Interviewer: The target is a NUDIX hydrolase from Propionibacterium.

Target sequence: MTTPDFVLRLRAAIGHDPLWLIGASAIVLRPGDTGQQVLLGKRSDSGRWSSIDGIVEPGEAPEETAVRECLEETELAVEVERLVMTGVLGPIRYPNGDVCSFVDHVFRCHVTGGRAGTGDRENTAVRWFGVDTLPADIDPVVVRRIRVAVENPREVVLAGRYPEYA

Starting binder: DEEELARFRARAAQMTPEQLREALPIVDKESEELSAELKKQGNGRMYPRDPGRKPFVALRTMGYMIEQELAK

The two are predicted to dock like this:
Amino acid sequence: MTTPDFVLRLRAAIGHDPLWLIGASAIVLRPGDTGQQVLLGKRSDSGRWSSIDGIVEPGEAPEETAVRECLEETELAVEVERLVMTGVLGPIRYPNGDVCSFVDHVFRCHVTGGRAGTGDRENTAVRWFGVDTLPADIDPVVVRRIRVAVENPREVVLAGRYPEYA
Amino acid sequence: DEEELARFRARAAQMTPEQLREALPIVDKESEELSAELKKQGNGRMYPRDPGRKPFVALRTMGYMIEQELAK
């Protein structure tokens, strides 16, 4: 994930001190021949498959971030159907000493246009996977996001702190 | 824009494979140029309200339609 300019400015002022950031995750679903499919990107940095995630920028609502990141990273226009889960990721300690925690906002989405592809350098591949045949190198928190989005429960899931990162 | 995409879908269904193969790189080049302009205007971002967003999405959708027709 490319570090947004506003985060770089904060780091210039506070150094490595813990930051509380707002995250948005897009779970983009479509019908397939054998059931629902989810859009995943293969991360350039880790080589693992992930949902389309981003940091909410000043002046942006989290659902706007989800839409923007889908266009930038996958060249797809999506519509947000609803928020399905919130939770906390972190604290995460990076090799450079930075510490971040994220309030995660998970959105169920569908495609309204575009053509899937790698729109920037964040991903080396963008692919549709059956929700029951997810790739092995996928972060457990992403699997959880997908399951909740597919179940589409009437109430937003309040996940608390994600145990996968505790 | 939806009517324009519906017209394009109808035209693509009437095109030969050779016509579709000739059209695809033109649409791709136009979408790449518009993508670069959007990122320049948005300081590397493609905000949902940017005026060039809709034409870019339309061009990408047209490319998808061509690929679907070629796969038949």

Designer: All structures and effects on binding here are computed predictions, not measurements.

Interviewer: What does R45Y do? Binder R45, in a loop, forms salt bridges with target E57 and E72 and lies against target R68 despite their like charges.

Designer: Predicted binding is reduced, and the binder has no reliable placement. Neutral tyrosine presumably cannot replace a charge that pairs with two glutamates.

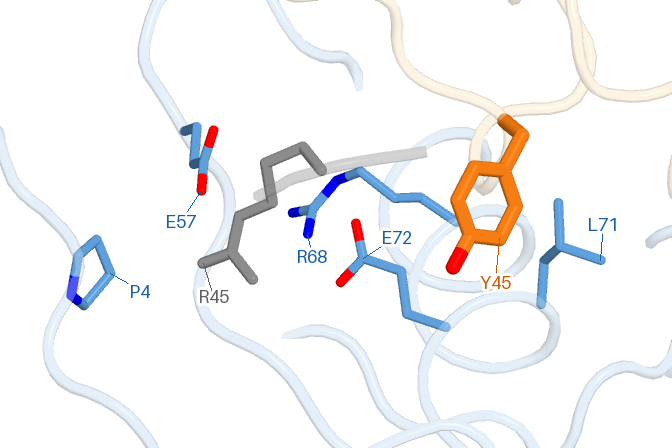
R45Y overlaid on the earlier pose near target E57, R68 and E72, with the old side chain gray, the new orange and target residues blue. Only one of the repeated predictions is pictured each time, with dashes for its possible hydrogen bonds; the discussion ignores those that don't recur across predictions.

Interviewer: And R45D with E67Q? Binder E67, in helix 3, rests against target R115 and pairs with its charge.

Designer: This scores below the starting design, with an uncertain pose. Aspartate might repel the glutamates, and glutamine gives up a salt bridge, but their effects cannot be separated.

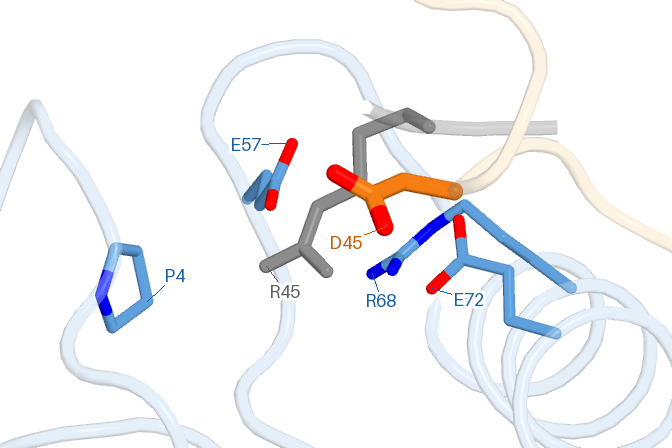
R45D overlaid on the earlier pose near target E57, R68 and E72.

Interviewer: Binder D28, in helix 2, also has a salt bridge to target R115. What about D28N?

Designer: It reduces predicted binding and leaves the placement in doubt. Asparagine is similar in size, so the missing charge probably matters.

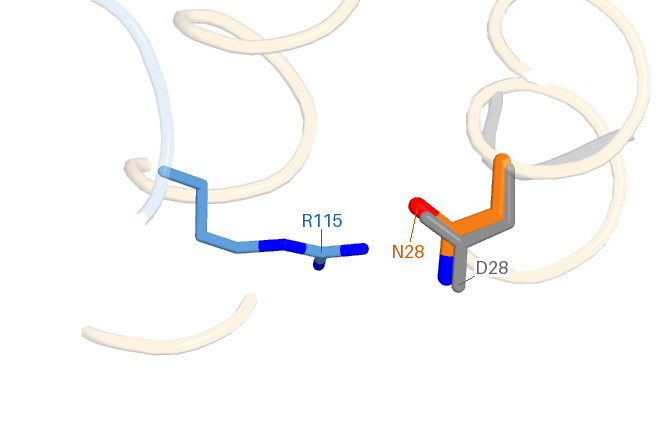
D28N overlaid on the earlier pose near target R115.

Interviewer: How do V57F and Y64M fare together? In helix 3, V57 touches target A77 and G113, and Y64 leans on target R115.

Designer: They score below the start, without a dependable pose. Phenylalanine may be too bulky against such small residues, though methionine could also be responsible.

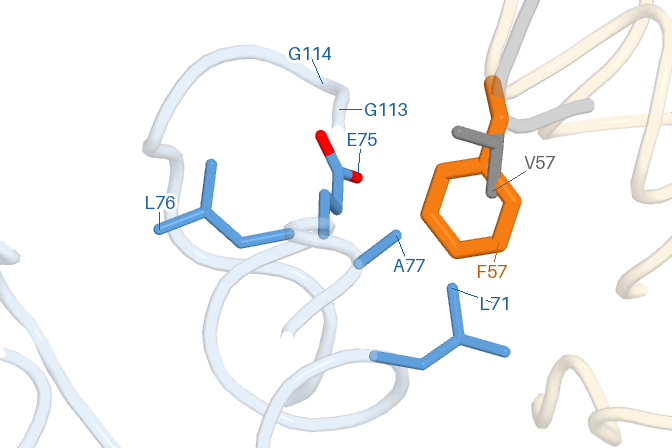
V57F near target L71, A77 and G113.

Interviewer: What about R45A, trimming the arginine that bridges target E57 and E72?

Designer: Predicted binding is reduced, and no convincing pose emerges. Even a small, neutral replacement fares poorly, suggesting that arginine's own interactions are needed.

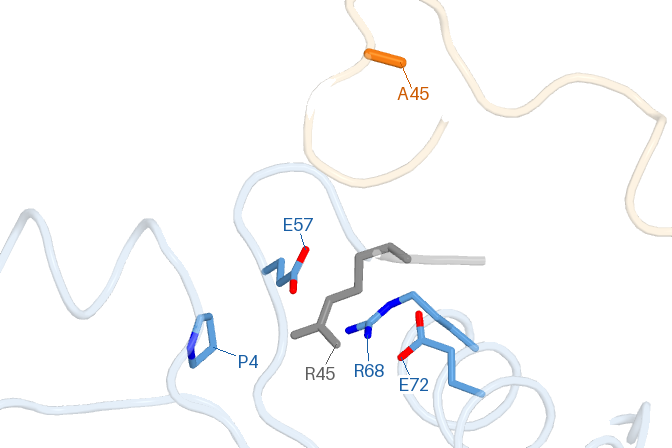
R45A overlaid on the earlier pose near target E57, R68 and E72.

Interviewer: And R53Y with T61N? Binder R53 touches target L71, while T61 hydrogen-bonds to the backbone of target G114.

Designer: The pair scores below the start. Asparagine might miss that hydrogen bond, but with two mutations and an unreliable pose, the cause stays open.

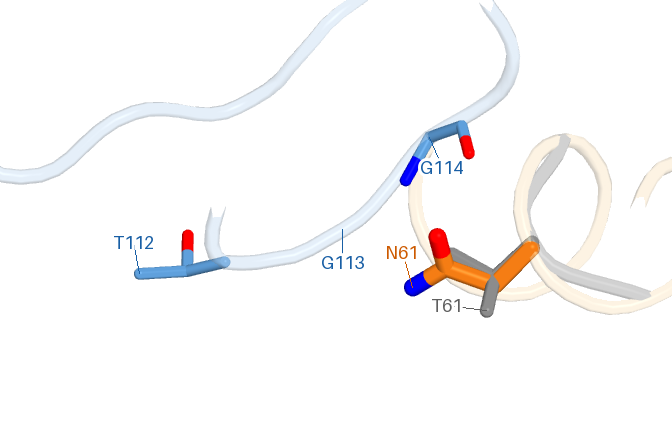
T61N overlaid on the earlier pose near target G113 and G114.

Interviewer: What happens with Y64N alone, replacing the ring against target R115?

Designer: Predicted binding is improved, making this the best design so far. N64 still touches R115, so the contacts offer no clear explanation. A smaller polar group may sit more comfortably there.

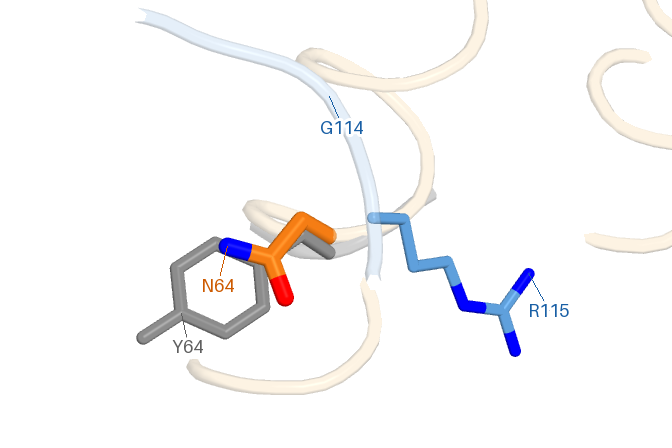
Y64N beside target G114 and R115.

Interviewer: On that design, what do S35K and E67V do? S35, in helix 2, has no lasting target contact, and E67 has its salt bridge to target R115.

Designer: Predicted binding is greatly improved, and both carry forward. K35 forms a salt bridge with target E75 and hydrogen-bonds to the backbone of target G119, a bond binder K39 gives up. The valine still touches R115, while binder E32 now lies near the like-charged E75. Lysine's new bridge plausibly helps, but neither mutation appears alone.

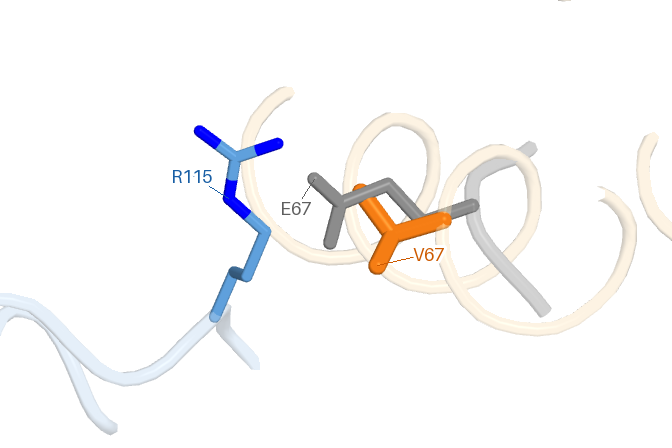
E67V beside target R115.

Interviewer: Binder Y47, in the loop, hydrogen-bonds to target E57 and lies against target R68. What about Y47D?

Designer: It scores far below the best design so far. D47 holds no steady contact. Binder M46 loses its backbone hydrogen bond to target E72, binder P48 leaves target V67, and the G119 bond reverts from K35 to K39. The ring probably supports the loop, whereas a short acid suits this glutamate-rich patch poorly.

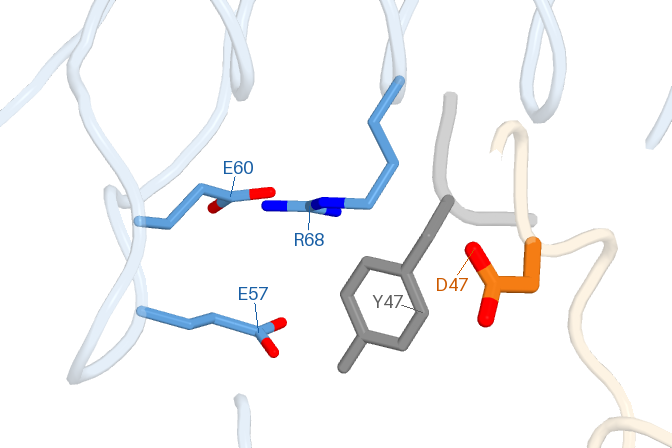
Y47D near target E57, E60 and R68.

Interviewer: And S31A with L34A? Neither helix 2 residue has a steady hold on the target.

Designer: Together they improve predicted binding, giving a new best design so far. The alanines make no steady contact either, and binder R60 loses its contacts with target R115, including a close approach of like charges. That relief, or alanine's preference for helices, might help, but the cause is unclear.

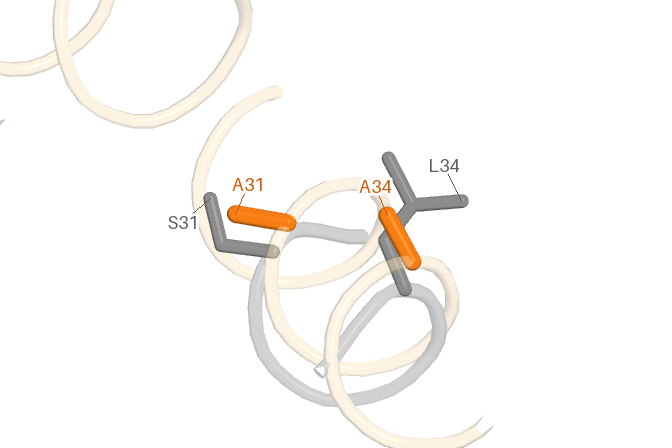
S31A and L34A, with no target residue close enough to draw.

Interviewer: What of R49H, where the binder's loop arginine forms a salt bridge with target E64?

Designer: Predicted binding is essentially unchanged, so R49 stays. Histidine hydrogen-bonds to E64, and binder R45 settles against target R68. A polar partner for E64 seems sufficient.

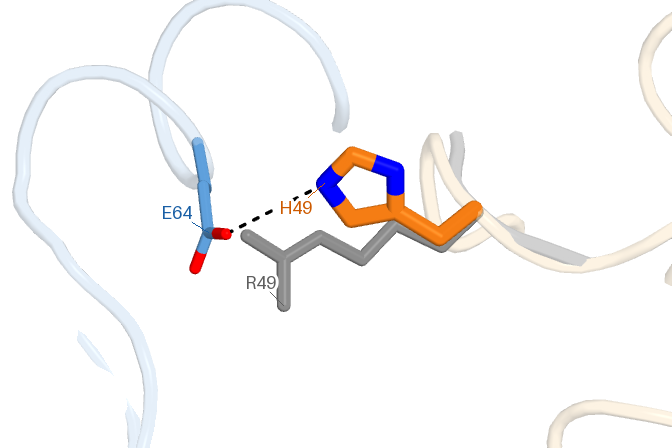
R49H beside target E64.

Interviewer: And R45L, putting a hydrophobic side chain in place of the bridges to target E57 and E72?

Designer: Predicted binding is sharply reduced. The binder shifts, and L45 finds no stable contact. Leucine offers the glutamates nothing to pair with, which likely removes an anchor.

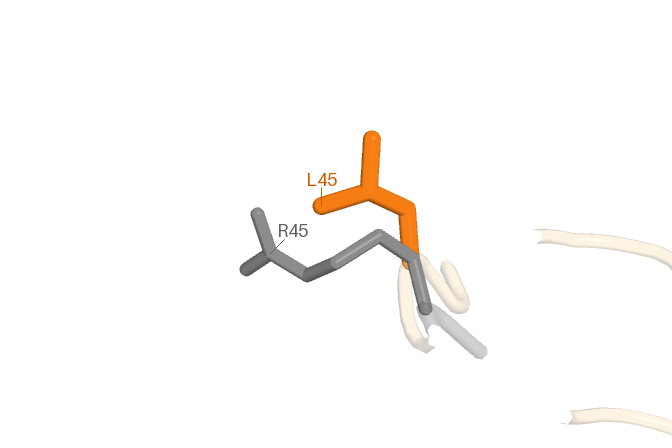
R45L with the old binder overlaid on the new pose and no target residue close enough to draw.

Interviewer: What about R45N with R49K, changing the partners of target E57, E72 and E64?

Designer: That scores far below the best design so far, and its placement is uncertain. Lysine keeps the charge at 49, and every earlier replacement of R45 scores lower, so asparagine is the likelier cause, though it isn't isolated.

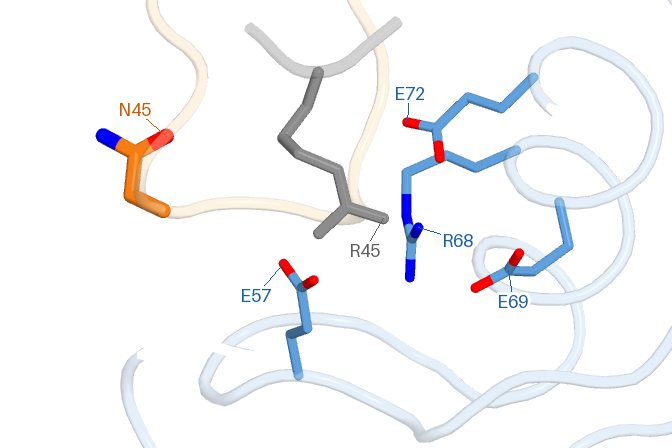
R45N overlaid on the earlier pose near target E57, R68 and E72.

Interviewer: How about R60E with N64D? Binder R60 pairs with target E75 and touches target G114, while N64 touches target R115.

Designer: Predicted binding is reduced. Binder E60 lies against G114 and R115 but puts a like charge beside E75. D64 touches R115 without a salt bridge, and binder V57 gains contact with target L71. Turning attraction to E75 into repulsion may explain the drop, although D64 could contribute.

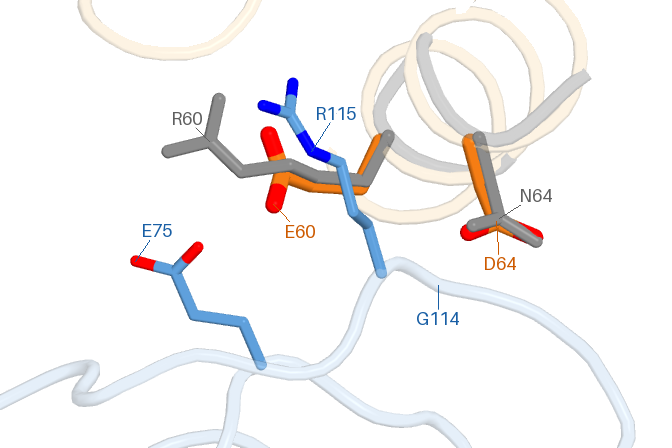
R60E and N64D near target E75, G114 and R115.

Interviewer: And D28E, lengthening the acid that pairs with target R115?

Designer: It scores below the best design so far. The salt bridge survives, and binder R60 touches R115 again, so no lost contact explains it. Perhaps the shorter aspartate holds a better geometry.

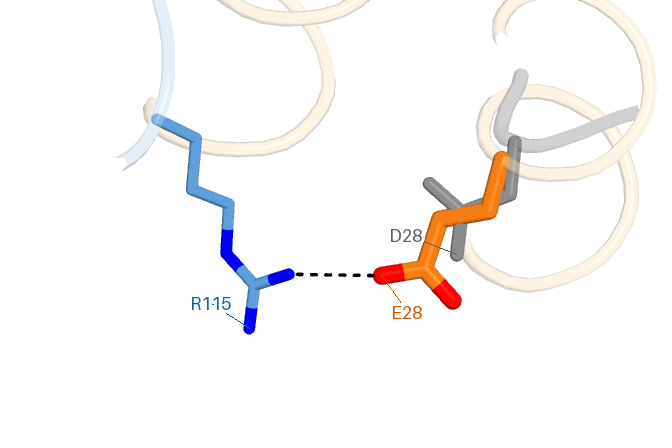
D28E beside target R115.

Interviewer: Binder V67 now only grazes target R115. What does V67A do?

Designer: Predicted binding stays about the same, and valine is kept. Alanine also just brushes R115, and binder D28 loses its bridge to that residue. Valine's extra bulk seems to add little.

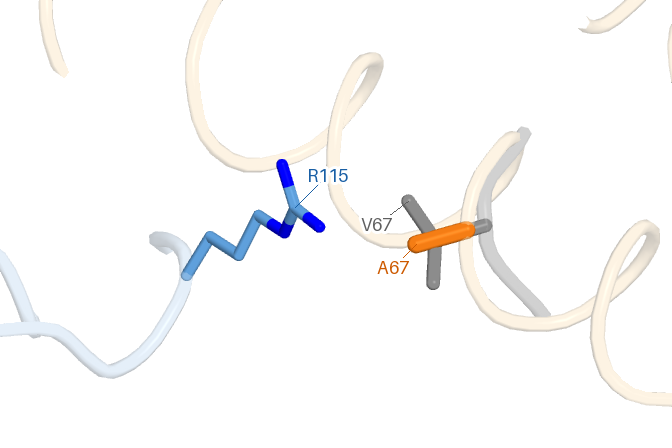
V67A near target R115.

Interviewer: Which design is best overall?

Designer: The one carrying S31A, L34A, S35K, Y64N and E67V. It scores far above the start, with a confidently predicted interface.

Its sequence: DEEELARFRARAAQMTPEQLREALPIVDKEAEEAKAELKKQGNGRMYPRDPGRKPFVALRTMGNMIVQELAK

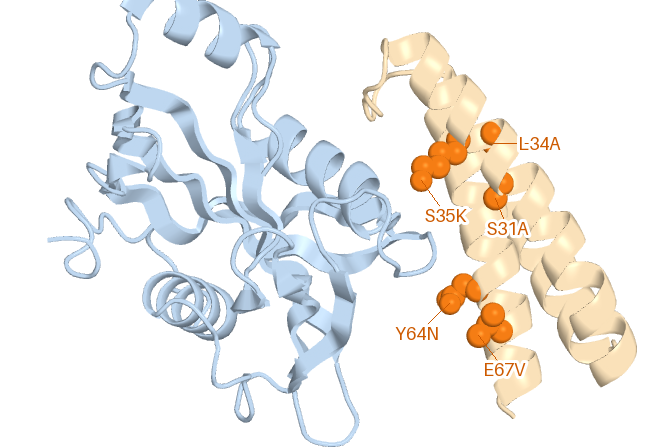
The final complex, target pale blue and binder pale orange, with side chains that differ from the start as orange spheres.

Interviewer: What does this target want from a binder?

Designer: The predictions favor positive charges facing its glutamates: R45 for target E57 and E72, and K35 and R60 for target E75. Binder position 49 accepts arginine or histidine opposite target E64.

They also favor Y47 against target R68. The modelled interface further rests on binder M46 and F56 against target L71, P48 against target V67, a compact V57 by target A77 and G113, and T61 bonding to target G114, though none of these is changed alone.

Around target R115, they prefer aspartate at binder position 28 and asparagine over tyrosine at 64, while valine or alanine serves at 67. Away from the target, alanines at 31 and 34 are favored as a pair. The predictions argue against replacing R45, neutralizing or lengthening D28, and placing an acid at 47 or, less certainly, at 60.